The chemical problem on this face of flagellar FliJ from Denitrovibrio is a mixed, mostly helical surface. Aromatic rings, which favor burial, lie among charged side chains, which are costly to strip of water without a polar partner. A nanobody has to accommodate both.

Target sequence: MKATTLYKYGKKVELAEEMYHQKVALLERQKKILNRLKTTQIIKTGWFQKKRQLELTERLQCKVDRNEIIVKKLLKLKDKYIEDFKYQREACGLIDHTFIDKFYEDKA

Starting nanobody: QVQLQESGGGLVQAGGSLRLSCAASGNIFDLFAMGWYRQAPGKEREFVAAISGVGRTKYADSVKGRFTISRDNAKNTVYLQMNSLKPEDTAVYYCASPLIGYWGQGTQVTVSS

Folding the sequences together gives this model.
Amino acid sequence: MKATTLYKYGKKVELAEEMYHQKVALLERQKKILNRLKTTQIIKTGWFQKKRQLELTERLQCKVDRNEIIVKKLLKLKDKYIEDFKYQREACGLIDHTFIDKFYEDKA
Amino acid sequence: QVQLQESGGGLVQAGGSLRLSCAASGNIFDLFAMGWYRQAPGKEREFVAAISGVGRTKYADSVKGRFTISRDNAKNTVYLQMNSLKPEDTAVYYCASPLIGYWGQGTQVTVSS
């Protein structure tokens, strides 16, 4: 098998890895902001300021919920691409997957 | 094919620092994870650090906080900055492209107490 084929499958793993971890990082930032909004009491006077903060909190909660779904889908895609890559590696005589198992595999 | 050449090893006193370099030949360096492994006499080769093509890093627990892996894709080079060295870090250090099975020849690091 040519190195070009192994390169193609490895590239898919790296792209999925990047997408997954970028989305996880975004989700973690959004969760921190959301937690701050929920734990900061709305002590400011004025009905308008309370309504605005509640609206922002709801919008962020929706984004967090959506991104949790996307993160799970990206993890599944990454796991599939890793299995495809392992198959191609074995076809090239590379049967030791210890590095892949330690470096790329994450748990939901 | 890919050829990996380590450099920067040597003798250093405990508490000192060394920077290992790994030059890769070929045109696929920036697409694959690169790593450092080490093997002390009489022991199995162990993982030290790795960096993915997109820059995500992972370290063995024994070196976290003391070692830093980095890469310079323009130079096709991976670095391992080793600080606060201990006699237990004494080993032959190997650069690797573990996803495609290429290994360097190794460079000796000796940390004297």

Every structure and binding outcome here is a prediction from modelled complexes, not a measurement. Numbering runs sequentially along each chain, without an antibody scheme. All substitutions are in the binder, and each candidate is built on and compared with the best design so far, initially the starting nanobody.

Q: What happens with R56S in CDR2 and P98R in CDR3?

A: Predicted affinity decreases sharply. Binder R56 had a salt bridge to target E17 and a hydrogen bond to H21, while binder P98 lay against target F99. The candidate cannot be placed reliably, but serine is probably too short to replace arginine.

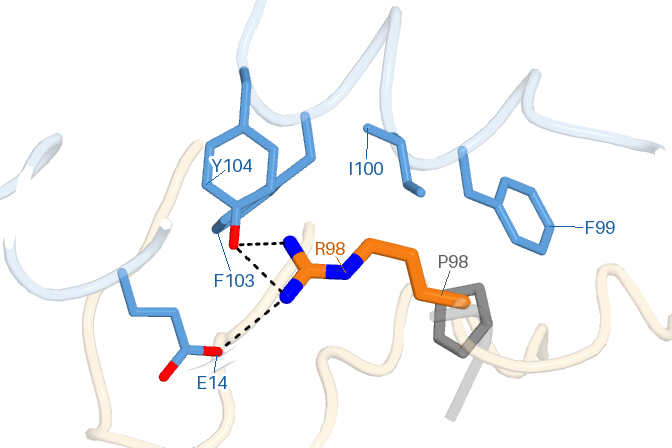
P98R near target F99 and F103, with the old side chain gray, the new one orange and target residues blue. Each close-up shows one of several predicted models, with close polar atoms joined by dashes; some don't hold up in repeat predictions, and the text doesn't count them.

Q: How do A50M and S52N in CDR2 fare?

A: They come out behind in the prediction. Both original residues touch target F103, and binder A50 also meets target F99. Larger side chains may crowd these rings, though the new pose is uncertain.

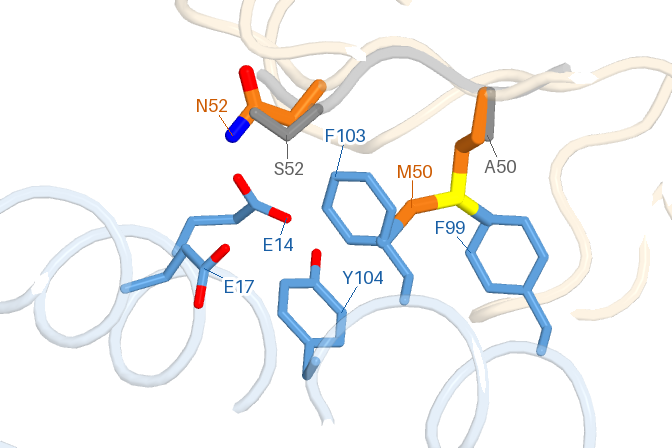
A50M and S52N beside target F99 and F103.

Q: What about S52T with R56G?

A: The modelled interaction gets much weaker, with no dependable pose. Threonine adds a branch beside target F103, and glycine removes the side chain that paired with target E17. Either could be responsible.

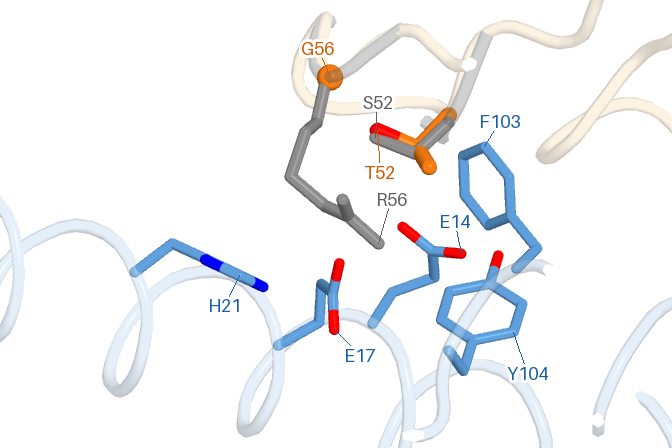
R56G and S52T, overlaid on the earlier design's pose, near target E17, H21 and F103.

Q: What follows from L31V in CDR1 with R56D?

A: The pair is expected to reduce affinity. Valine shortens a side chain that touched target Y7, and aspartate may repel target E17, although the binding geometry is unresolved.

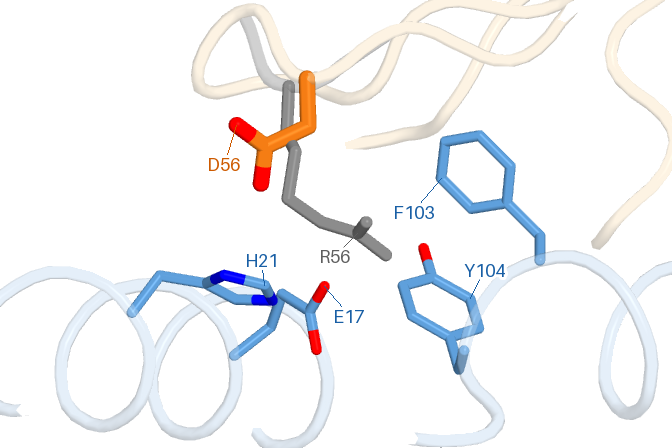
R56D near target E17 and H21.

Q: How does CDR2 respond to G53D and T57V?

A: Predicted affinity decreases. The original residues only graze target E14 and F103, respectively. No trustworthy pose emerges, but a new carboxylate near E14 could be unfavorable.

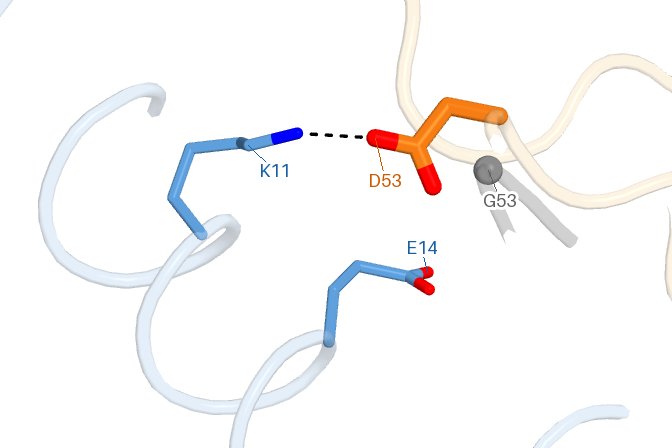
G53D near target K11 and E14.

Q: What is the effect of S52P with P98L?

A: The modelled interaction gets weaker. The replaced residues rested on target F103 and F99, respectively. Moving prolines may reshape both loops, but the placement is too uncertain to tell.

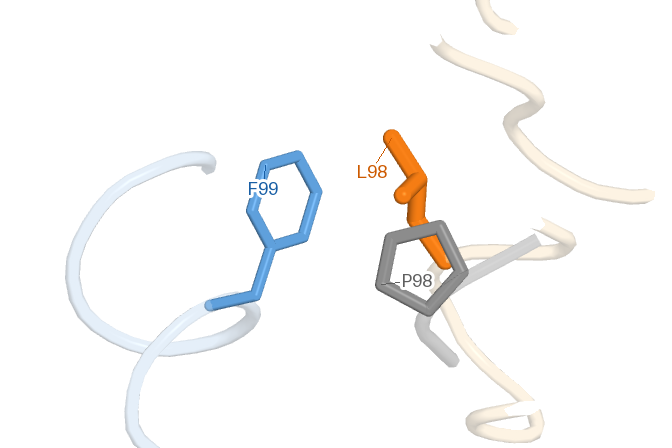
P98L beside target F99.

Q: What about R56L with G101M in CDR3?

A: This candidate comes out behind in the prediction. Leucine still touches target E17 and H21 but loses the salt bridge and hydrogen bond. Methionine reaches target L94, while binder L99 loses its backbone hydrogen bond to target R89. The lost polar bonds may outweigh the added packing.

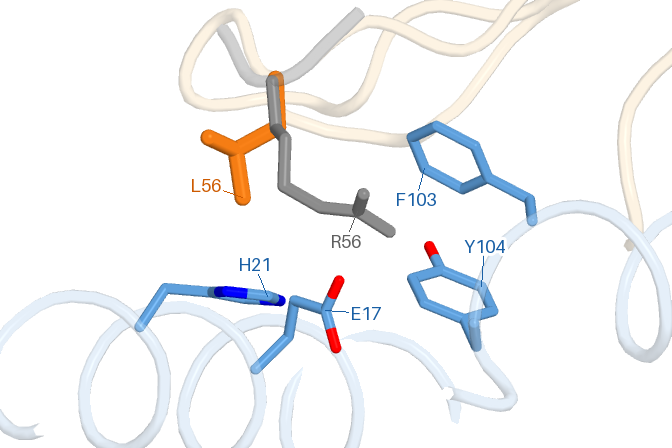
R56L beside target E17 and H21.

Q: How do L99A and I100L in CDR3 fare?

A: Predicted affinity increases, and this becomes the best design so far. Binder A99 gives up contact with target I100 and Y104 but keeps target F85, F99 and the backbone bond to R89. Binder L100 adds target Y7 to the existing L6 contact. CDR1 also gains contacts, so the pair may let the loops settle more closely.

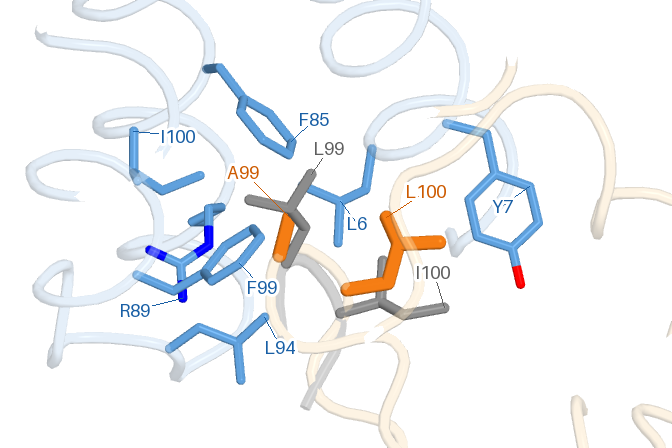
L99A and I100L among target L6, Y7, F85, R89 and F99.

Q: What happens with F32G and A33S in CDR1?

A: Predicted affinity is essentially unchanged, so neither is kept. Glycine gives up the ring's packing against target Y7, G10 and K11. Serine retains alanine's contacts and adds a hydrogen bond to target Y104, so losses and gains may cancel.

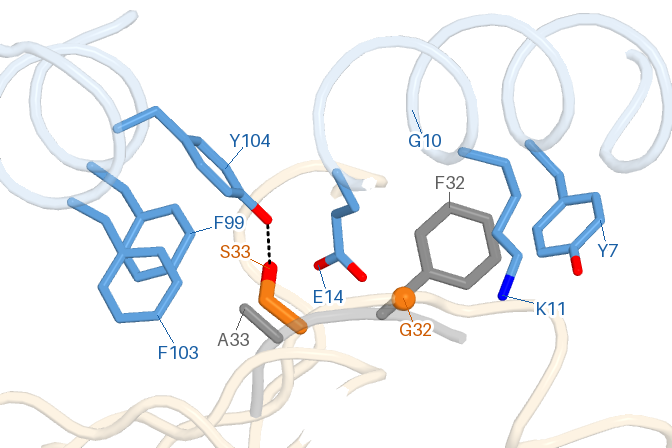
A33S and F32G near target Y7, K11, F99 and Y104.

Q: What do two tyrosines, F32Y and R56Y, do?

A: They are expected to reduce affinity. Binder Y32 hydrogen-bonds to the backbone of target Y7 but leaves G10 and K11. Binder Y56 lies against target E17 and H21 without arginine's polar bonds, a plausible cost.

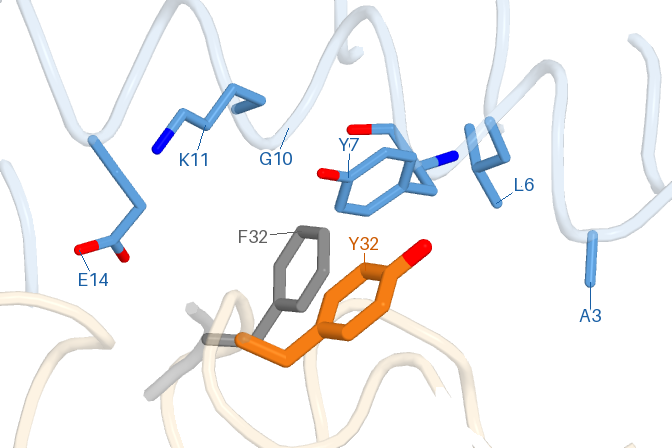
F32Y near target Y7, G10 and K11.

Q: What about D30S in CDR1 with G53S?

A: The modelled interaction gets stronger, and both are carried forward. Binder G53 only brushed target E14, whereas S53 hydrogen-bonds to it through both backbone and side chain. That is a likely benefit, but D30S may also contribute, despite having no steady target contact before or after.

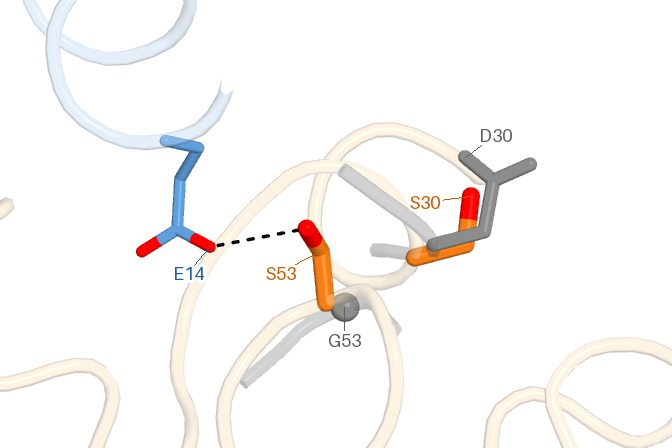
G53S and D30S, with target E14 drawn.

Q: What follows from F32Q with V54A in CDR2?

A: The candidate comes out ahead in the prediction and becomes the best design so far. Glutamine trades the ring's packing for a hydrogen bond to the backbone of target Y7, and alanine keeps valine's contact with target E18. Binder N27, A99 and L100 gain contacts with target Y7, I100 and F85, respectively. Since Y32 also bonded to that backbone, the gain may reflect overall fit more than one bond.

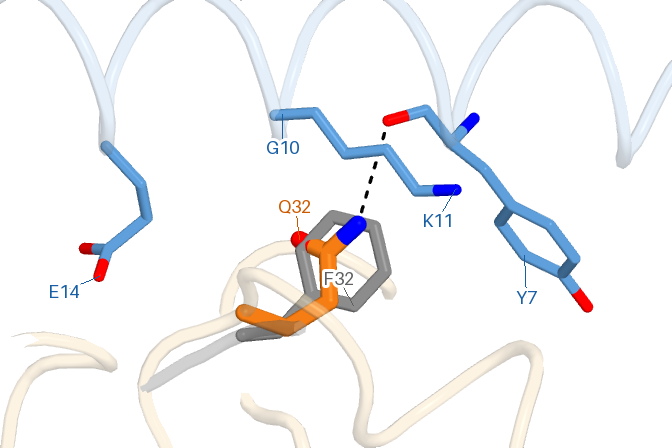
F32Q near target Y7, G10 and K11.

Q: How do A33I and A99F fare?

A: Predicted affinity decreases steeply. Isoleucine keeps alanine's contacts with target F99 and F103. The new phenylalanine reaches target G10, V13, E14 and Y104 but loses target F99, and CDR1 contacts rearrange. The added bulk may disturb the fit despite touching more residues.

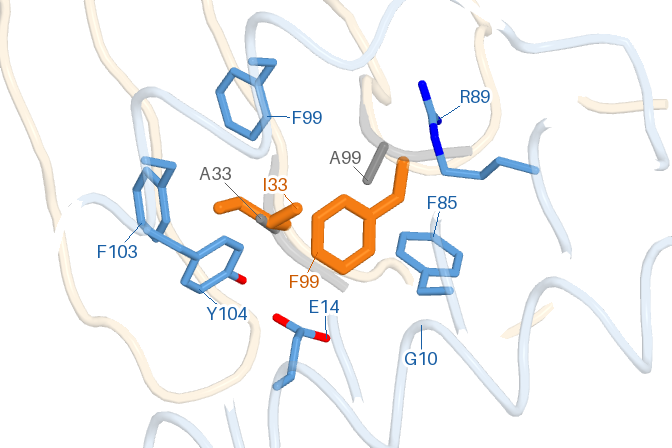
A99F and A33I among target E14, F85, F99 and F103.

Q: What is the effect of Q32T with A33Q?

A: The modelled interaction gets far weaker. Threonine loses the bond to the target Y7 backbone and only skims E14. Binder Q33 touches target F103 and Y104 but leaves F99, as does binder A50. A long polar side chain may sit poorly among these rings.

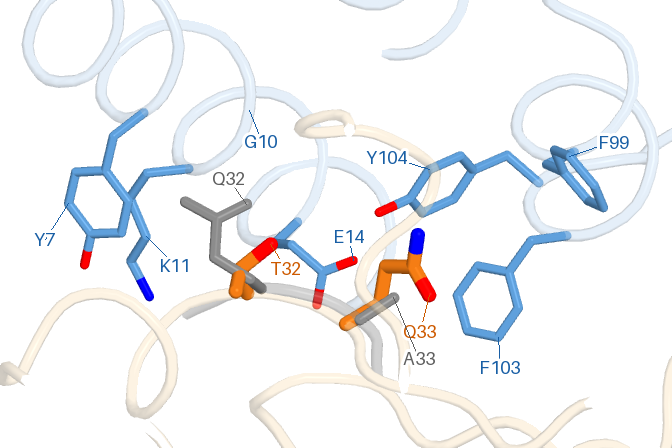
A33Q and Q32T near target Y7, F99, F103 and Y104.

Q: What happens with K58D in CDR2 and G101F?

A: The pair is expected to reduce affinity. Aspartate still touches target F103 but loses lysine's hydrogen bond to the target K102 backbone. Phenylalanine meets target A3, C92 and L94, where glycine only grazed L94. The pose shifts and binder A99 loses target F85 and R89, perhaps outweighing the new contacts.

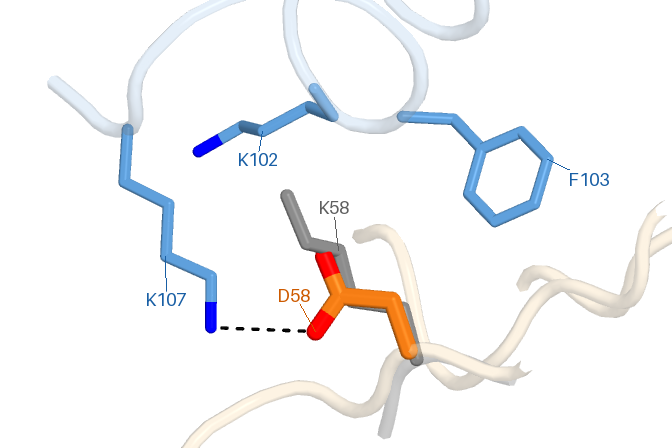
K58D near target K102 and F103.

Q: What about R56I with P98M?

A: This candidate comes out far behind in the prediction. Isoleucine touches target E17 and H21 but cannot form the salt bridge. Methionine keeps proline's contact with target F99 and adds a backbone bond to target R89, while binder A99 loses target F99. The missing charge and a more flexible CDR3 could both matter.

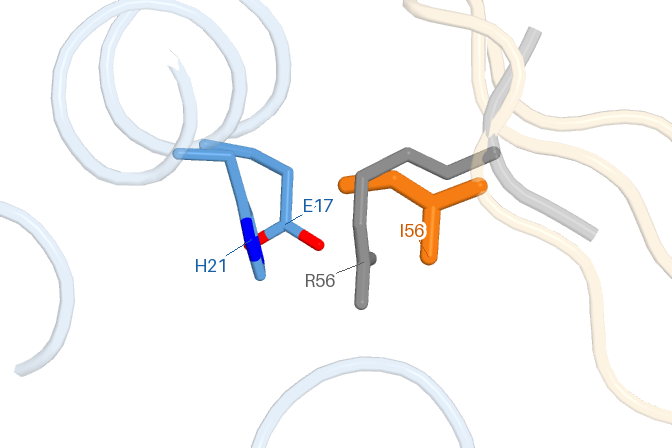
R56I beside target E17 and H21.

Q: How does A33P fare alongside A99F?

A: Predicted affinity decreases. Proline touches target E14 and F99 but loses F103. Phenylalanine again spreads toward target G10, E14 and Y104, while binder N27, Q32 and L100 lose their contacts with target Y7. Crowding is plausible, but neither substitution is tested alone.

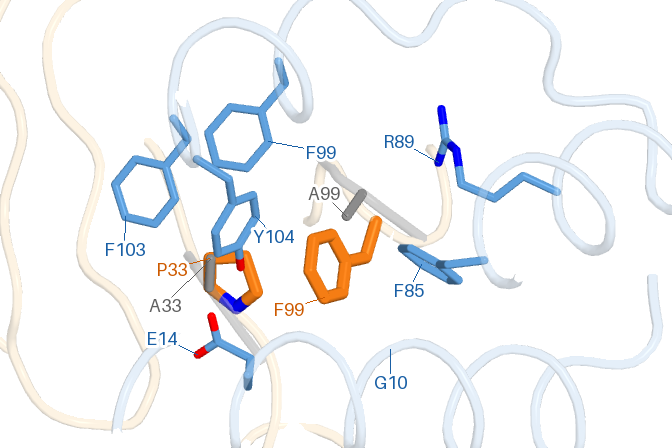
A99F and A33P among target E14, F85, F99 and F103.

The best design overall carries D30S, F32Q, G53S, V54A, L99A and I100L. It comes out far ahead of the start in the prediction, with a confidently modelled interface.

Final nanobody: QVQLQESGGGLVQAGGSLRLSCAASGNIFSLQAMGWYRQAPGKEREFVAAISSAGRTKYADSVKGRFTISRDNAKNTVYLQMNSLKPEDTAVYYCASPALGYWGQGTQVTVSS

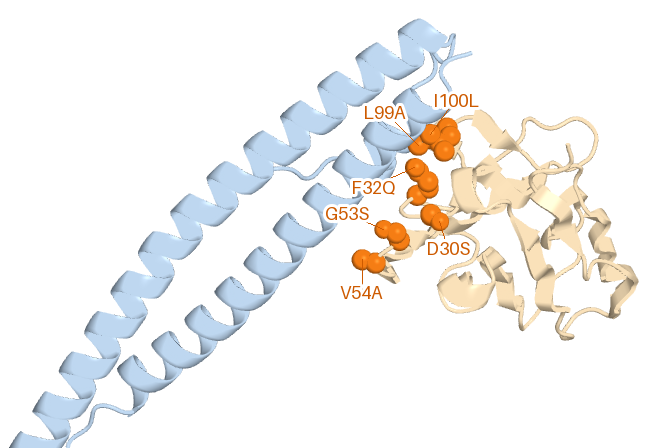
The final complex, with the target pale blue, the binder pale orange and side chains that differ from the start as orange spheres.

Because substitutions came in pairs, preferences at single positions are inferences. The predictions favor compact side chains against the target's aromatic patch: binder A33, A50, S52 and P98 around target F99 and F103, and binder A99 against target F85, F99 and I100, with its backbone bonded to R89. Binder L100 supplies hydrophobic contact with target L6, Y7 and F85.

Around that core, they favor matched polar groups: binder R56 for target E17, S53 for target E14, Q32 for the target Y7 backbone and K58 for the target K102 backbone. A small side chain at binder 54 suffices beside target E18.

The predictions argue against replacing binder R56, since every candidate that does so falls behind. They also disfavor acidic residues at binder 53 and 58, and extra bulk at binder 33, 50, 52, 99 and 101, even where it adds contacts.